The target is the outer membrane lipoprotein Blc from Paraburkholderia, or possibly one domain of it, and the binder is a helical miniprotein of 86 residues. All structures and binding effects described here are predicted by computation, and none has been measured in a laboratory.

Target sequence: MELDQYLGRWYELARYDNRFERGCEGVTAEYSRRDDGYIGVKNTCRVGSPDGAARESLGRAKVVPDSGGAKLKVSFWGPFFVGDYWVLDHADDYSWSIVGEPSGRFLWILTRVARPSDSLTETLYKRVAALGYDTSLLRRTAQPG

Starting binder: SVSEEEKRRLANKLMYLEFYFSDTLSEETLRKLDRLIDQLEGDVPFEPVYEELKNLLEELKARYRGTEVEMVARKILKLMEEIRNR

Computed backbone of the complex, before any changes:
């Protein structure tokens, strides 16, 4: 996984529901390089609708050594880089990504465009299933037009 | 008295405790955290929630001594003291 190609904005296509995103639509994640060498993380939620009020969560991440760049440790509070972020699968051109973590309680499908085609969506659900995840637990995230 | 903003801030830190250690903490502990978060966001009196949360975090500190669980638990306990001592 090439980190520089992974940076930038991602739109959430679907998720396993979680408390951080309760009531969230229009969800995006933005990854950037920071001057201190960490990866900057900005997660944005639109409350109640894709046009709702923005709620941001800022964090930092670092690459886990010897993971092929596919595992990150994230920190959203304090100096603790303990949150797991695993890129389980991604497009060769970095147009989509499937993200999880060890417990299986969190799962995200991310795309570079806000509203990907139905065909791509179906393909990504099949890939999630092939990875061993229950796709009936995925919740679609509404995105702006 | 404790403001809604302070309760929301505390709930948010408990959500990070769950996320950080969802693979480490027991299902019983995760269920207790879920309930306490819901209570902080609801209309339940704060004092019983505070006392139960304090007891849980002290238990986590002791059980996970020398680990990052202990360190996060200590940081949340410190926030709780700051909220109480206003």
């Amino acid at each position: 996984m090439e980190l520089d190609q992974y940076l930038g904005r991602w739109y959430e296509l679907a998720r396993y529901d979680n408390r951080f995103e309760r009531g969230c639509e229009g969800v995006t994640a933005e990854y950037s390089r920071r001057d201190d060498g960490y990866i900057g993380v900005k997660n944005t939620c639109r409350v109640g609708s894709p046009d709702g009020a923005a709620r941001e969560s800022l964090g930092r991440a670092k690459v886990v050594p010897d993971s092929g760049g596919a595992k990150l440790k994230v920190s959203f509070w304090g100096p603790f880089f303990v949150g797991d972020y695993w890129v389980l699968d991604h497009a060769d051109d970095y147009s989509w990504s499937i993200v999880g973590e060890p417990s299986g309680r969190f799962l995200w499908i991310l795309t570079r465009v806000a509203r990907p085609s139905d065909s791509l969506t179906e393909t990504l659900y099949k890939r999630v299933a092939a990875l061993g995840y229950d796709t009936s637990l995925l919740r679609r995230t509404a995105q702006p037009g | 008295s404790v403001s809604e903003e302070e309760k929301r801030r505390l709930a948010n830190k408990l959500m990070y405790l769950e996320f950080y250690f969802s693979d480490t903490l027991s299902e019983e502990t995760l269920r207790k955290l879920d309930r306490l978060i819901d209570q902080l966001e609801g209309d339940v009196p704060f004092e019983p929630v505070y006392e139960e949360l304090k007891n849980l975090l002290e238990e986590l500190k002791a059980r996970y001594r020398g680990t990052e669980v202990e360190m996060v638990a200590r940081k949340i306990l410190k926030l709780m003291e700051e909220i109480r001592n206003r």

The site on the target combines strand residues R55, E56, S57 and V82 with several loops. These present aromatic side chains (F20, F76, W77, F80 and F106) alongside arginines (R19, R22 and R105). The starting binder lays helices 1 and 4 against the aromatics, while acidic residues on helix 2 face the target's R19 and R22. Each variant is made from the best design so far, the baseline, and compared with it.

After S1G, the binder is predicted to hold the target about as tightly as the starting design does. Neither serine nor glycine at this terminal position makes a lasting contact with the target, and the mutation is not kept.

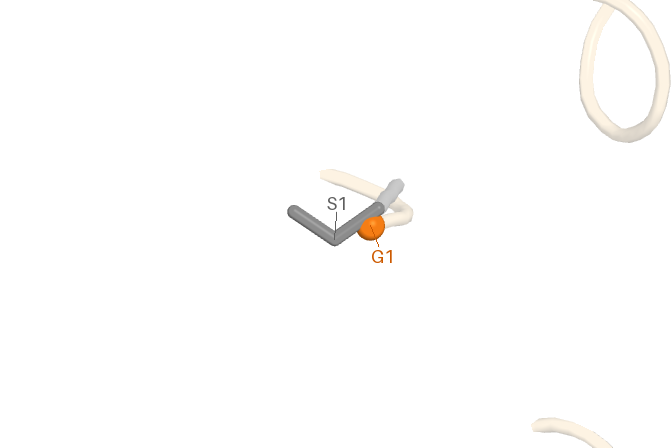
S1G, with no target residue near enough to draw; in the close-ups, old side chains are gray, new ones orange and target residues blue. These views use one predicted model apiece and draw its polar contacts as dashes; the text follows the consensus of the predictions, so the two can differ.

Together, R8W, K75M and L79F strengthen predicted binding. On helix 1, R8 had no steady partner, whereas W8 lies against the target's R55, and an indole is a good surface for an arginine to rest on. On helix 4, M75 keeps the lysine's contact with target W77, though not with F80, and removes a charge from an aromatic neighborhood. Position 79 stays off the target. Binder E5 also gains a salt bridge to R55. The credit cannot be divided, and all three mutations enter the baseline.

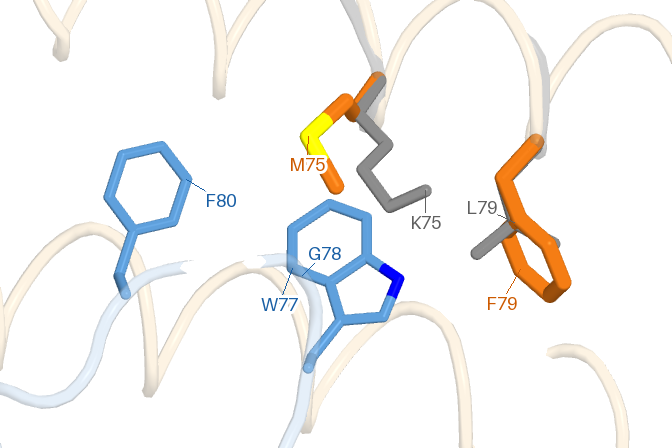
K75M and L79F near target W77, G78 and F80, with the old binder superimposed on the new pose.

The model suggests that R9K with D34S leaves affinity lower than before. S34, on helix 2, keeps a backbone hydrogen bond with the target's R19 but cannot form the aspartate's salt bridge. K9 loses the arginine's faint contact with target E56. The missing charge pair is a plausible cause, even though binder E18 picks up a salt bridge to R19.

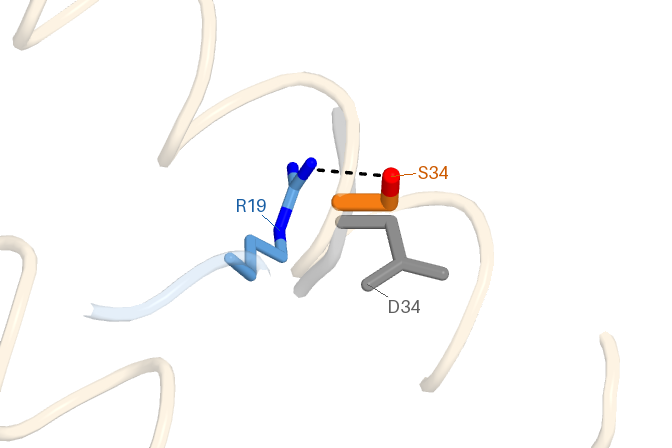
D34S beside target R19.

With E4Q and E41Q, the binder is expected to grip more loosely than the baseline. E4 only grazed the target's R55, and Q4 has no steady contact. On helix 2, the salt bridge from E41 to target R22 becomes a neutral hydrogen bond. Both mutations remove negative charge near arginines, which probably costs some attraction.

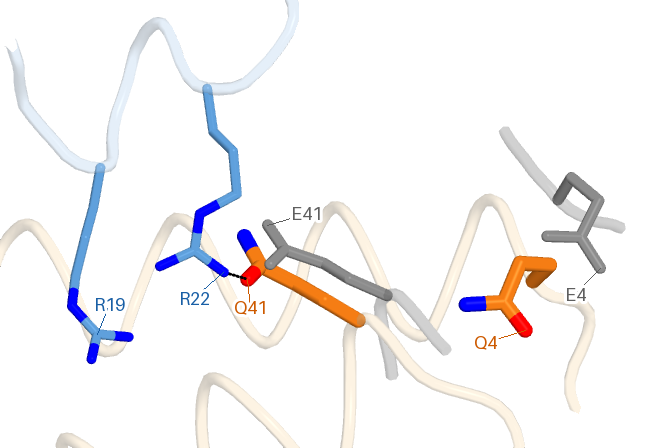
E41Q and E4Q, with target R19 and R22.

The combination of N12Q, S22R and V72F strengthens computed binding. N12 only brushed the target's F20 and S57, while the longer glutamine reaches the backbone of F20 and makes a hydrogen bond. F72 touches target W77 and F80 as the valine did, but offers them a broader, aromatic surface. Binder position 22 has no steady contact before or after. Either of the first two effects could explain the gain, and all three mutations are carried forward.

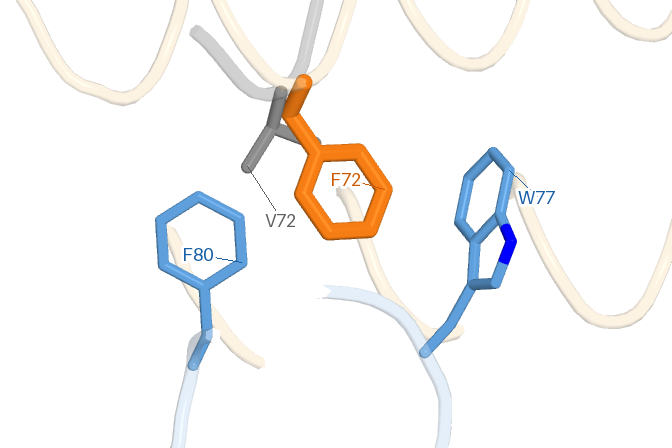
V72F against target W77 and F80.

The model suggests that M75T with I76Y leaves affinity where it was. Both helix 4 positions still touch the target's W77, and T75 also meets F80. Binder Y16 meanwhile trades its contacts with target F20 and W77 for V82 and for backbone hydrogen bonds to V74 and F80. The gains and losses may simply cancel, and the baseline stands.

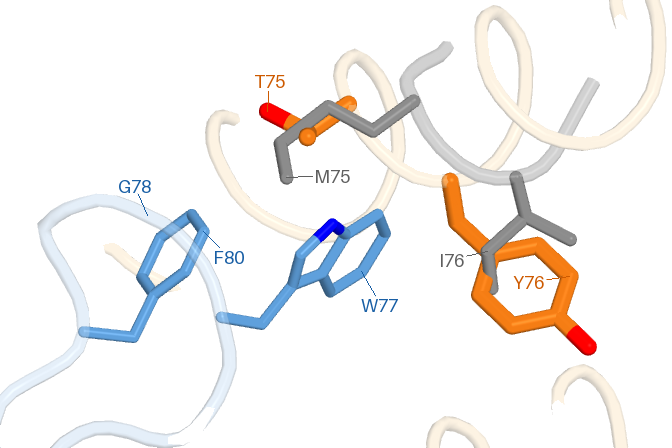
M75T and I76Y near target W77, G78 and F80.

After E5W, R9Q and D38Q, the predicted hold on the target is looser than the baseline's. W5 covers the target's R55 and E56, but lacks the glutamate's charge. Q9 loses the hydrogen bond that R9 made to the E56 backbone, and Q38 gives up the salt bridges to target R19 and R22. The added nonpolar surface apparently does not repay these polar losses.

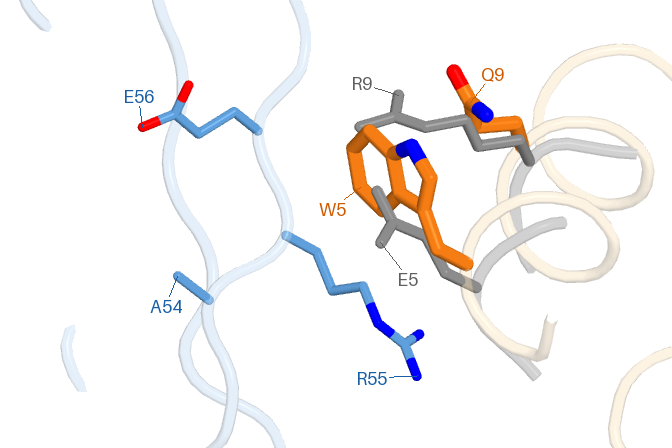
E5W and R9Q beside target A54, R55 and E56.

Introducing E5D, Y16F and E41D weakens predicted binding. The shorter D5 hardly reaches the target's R55, where E5 lay against it. F16 retains target F20 and F76 but loses the tyrosine's contact with W77, and D41 preserves the salt bridge to target R22. Reach may matter as well as charge at position 5, although this variant does not isolate it.

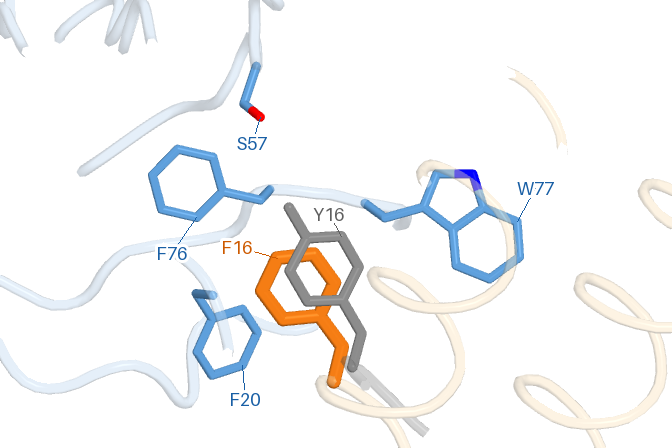
Y16F among target F20, S57, F76 and W77.

The model suggests that E5Q alone lowers affinity. Glutamine is about as long as glutamate, yet it only skims the target's A54, R55 and E56, and binder Y16 also slips off target W77. The likely reading is that negative charge helps hold this end of helix 1 against R55, even without a steady salt bridge.

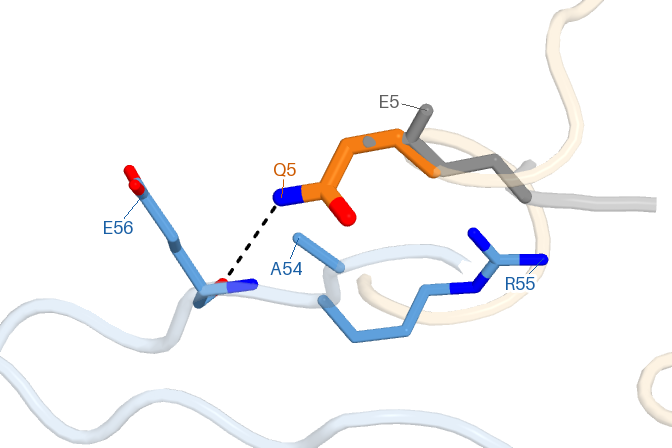
E5Q near target A54, R55 and E56.

After Y16M, the binder is predicted to hold the target more tightly than the baseline does. Methionine, in the middle of helix 1, keeps the contacts with target F20 and F76 and drops the one with W77. No new contact explains the gain. Perhaps a slender, flexible side chain settles between the target's rings more easily than another ring does. M16 joins the baseline.

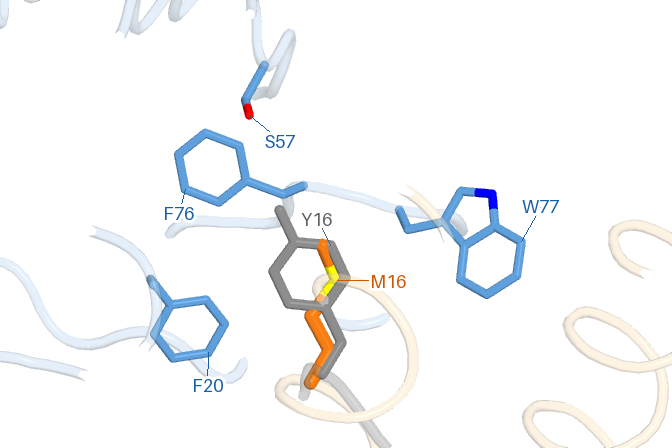
Y16M among target F20, S57, F76 and W77.

Pairing E4P with E5Q weakens modelled binding. P4 is as marginal a neighbor of the target's R55 as E4 was, while Q5 again exchanges a firm contact with R55 for glancing ones. Since E5Q was unfavorable alone, there is no need to blame the proline.

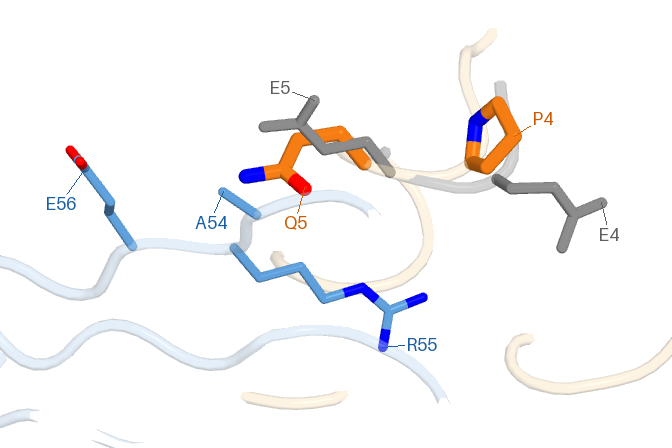
E5Q and E4P near target A54, R55 and E56.

The model suggests that A11K with M16L leaves affinity far lower than before. Position 11 does not engage the target in either form, and L16 touches target F20 and F76 just as methionine did. Binder Q12, however, loses its hydrogen bond to the F20 backbone. The branched leucine or the new lysine may disturb how helix 1 sits, but the contacts do not account for so large a drop.

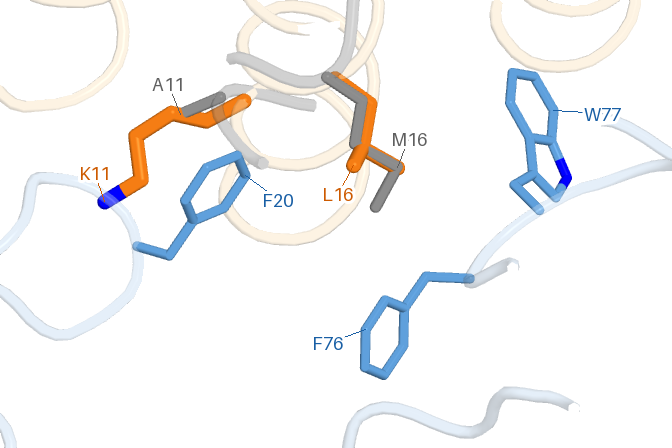
M16L and A11K, with target F20, F76 and W77.

With E5Q, R9D and Y20F, the computed grip is looser than the baseline's. Q5 stays against the target's R55 and hydrogen-bonds to the E56 backbone, but D9 loses the arginine's bond to that backbone and brings a negative charge near a glutamate. At binder position 20, phenylalanine keeps target V82 and lets go of F80. Any of the three could contribute.

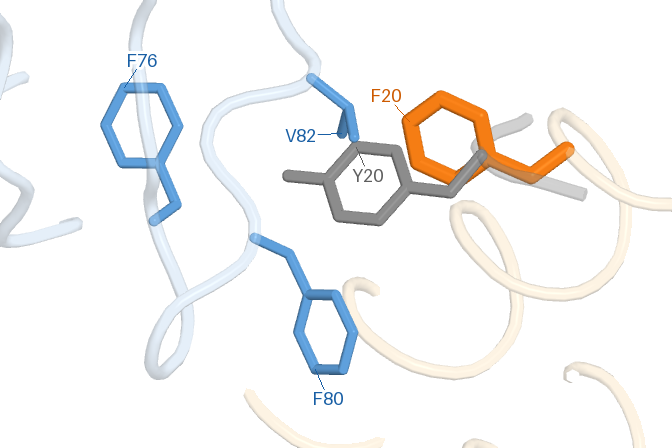
Y20F near target F76, F80 and V82.

Combining M15L and E68D strengthens predicted binding. L15, on helix 1, lies against the target's R19 and F20 as methionine did, and D68, on helix 4, stays against F80. With the same partners, and binder I37 even losing touch with R19, the contacts offer no clear explanation. Side chains with fewer rotatable bonds may cost less to fix in place. Both mutations are carried forward.

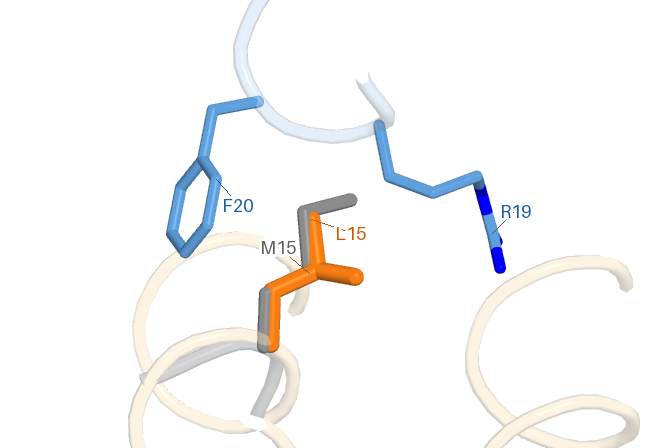
M15L against target R19 and F20.

The model suggests that E5Q, made on this new baseline, leaves affinity lower than before. Q5 remains against the target's R55, but binder R9 loses its hydrogen bond to the E56 backbone. Contact with R55 thus seems insufficient by itself, which again points to the charge.

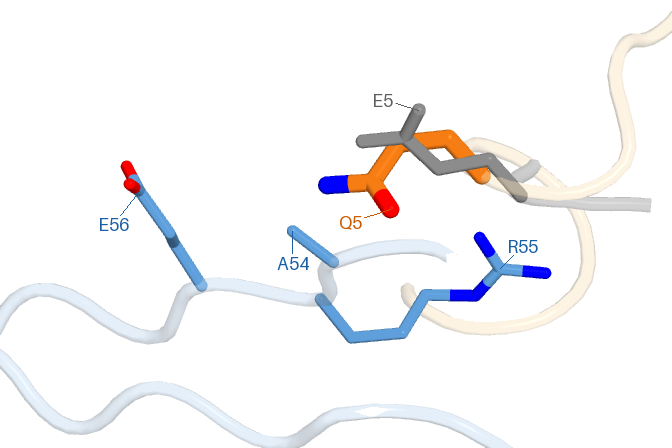
E5Q beside target A54, R55 and E56.

After E4N, K13E and M75I, the binder is expected to hold on more loosely than the baseline. N4 remains at the fringe of the target's R55. E13 keeps the lysine's contact with target W77 and adds a hydrogen bond to it, while I75 keeps W77 but loses F80, which methionine touches in this baseline. That loss may matter, as may removing a positive charge from beside the tryptophan ring.

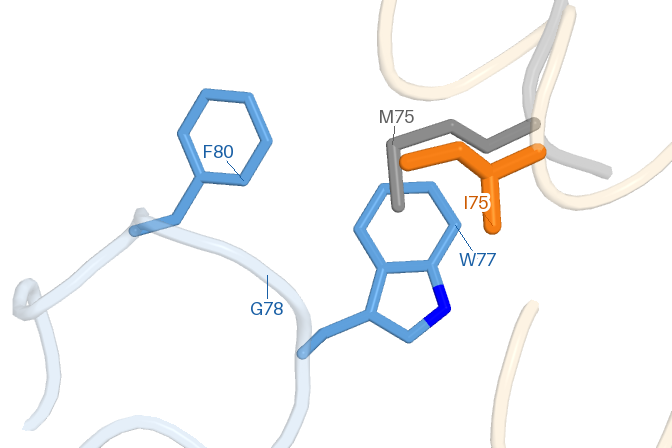
M75I near target W77, G78 and F80.

Together, E5Q, M16L and F19E leave predicted binding essentially unchanged. Q5 comes away from the target's R55, and L16 touches target F76 as well as F20. E19 keeps the phenylalanine's contact with target F106, adds F20 and forms a salt bridge with R105. Because E5Q alone is unfavorable, something here probably compensates, and the new salt bridge is a good candidate. The baseline stays.

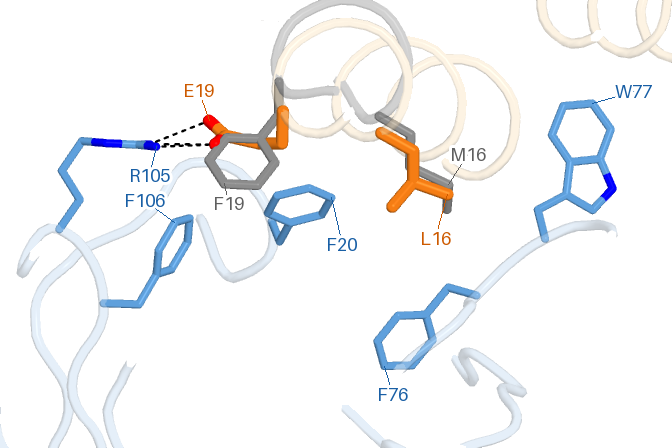
F19E and M16L among target F20, F76, W77, R105 and F106.

The model suggests that S1G, on the current baseline, leaves affinity where it was. The terminus again stays clear of the target. Binder M16 loses its contact with target F20 at no apparent cost, a reason not to read too much into any one modelled contact.

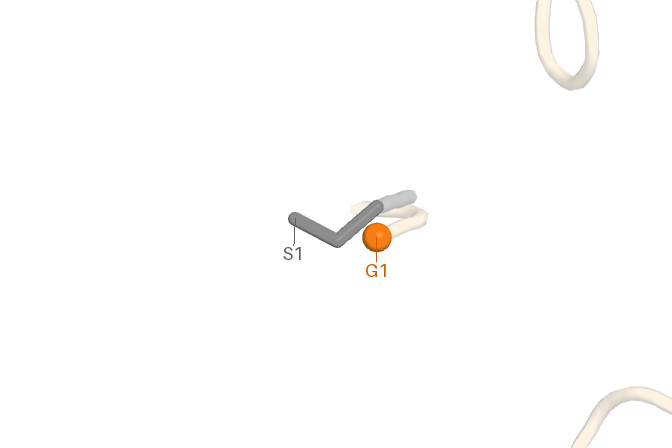
S1G, with no target residue close enough to draw.

After M16L, Y20F and Y50F, the predicted hold is looser than the baseline's. L16 keeps the contact with target F20, the phenylalanine at binder position 20 keeps target F80 and V82, and position 50, on helix 3, is away from the interface. The contacts do not explain the decline, though leucine's shape or the missing tyrosine hydroxyls may play a part.

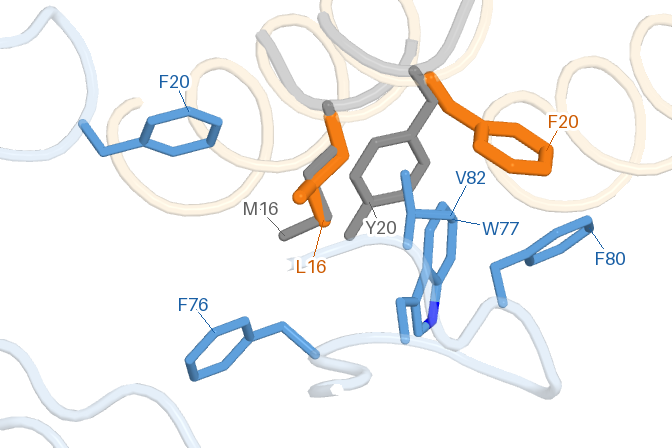
Y20F and M16L among target F20, F76, W77, F80 and V82.

The best design overall carries R8W, N12Q, M15L, Y16M, S22R, E68D, V72F, K75M and L79F. It is predicted to bind far better than the starting design, with a confidently modelled interface.

Final binder: SVSEEEKWRLAQKLLMLEFYFRDTLSEETLRKLDRLIDQLEGDVPFEPVYEELKNLLEELKARYRGTDVEMFARMILKFMEEIRNR

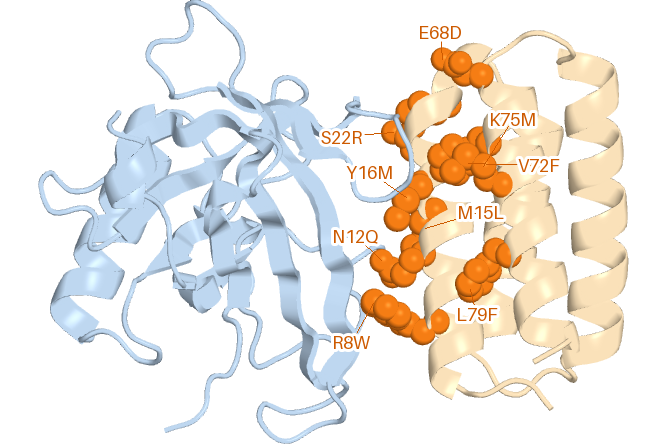
The final complex, with the target pale blue, the binder pale orange and side chains that differ from the start as orange spheres.

For this target, the predictions favor a largely nonpolar center with acidic flanks. On helix 4, F72, M75 and I76, helped by M71 and D68, cover the target's W77 and F80. On helix 1, L15 and M16 meet target F20, Q12 reaches its backbone, K13 lies against W77, F19 meets F106, and Y20 rests on F80 and V82. Methionine is the best-supported choice at position 16, where it outperforms tyrosine, and no variant containing leucine there, or phenylalanine at 20, improves on its baseline.

On one flank, the predictions favor carboxylates at binder positions 34, 38 and 41, facing the target's R19 and R22. On the other, they favor E5 and W8 against target R55, with R9 reaching the E56 backbone. The main thing to avoid is neutralizing these acids or replacing R9, though only for E5 is the cost shown in isolation. The binder's R22 arrived with other mutations and sits near the like charge of target R105, so it should not be assumed to help. An acid at binder position 19 can pair with R105, but its predicted benefit on its own remains untested.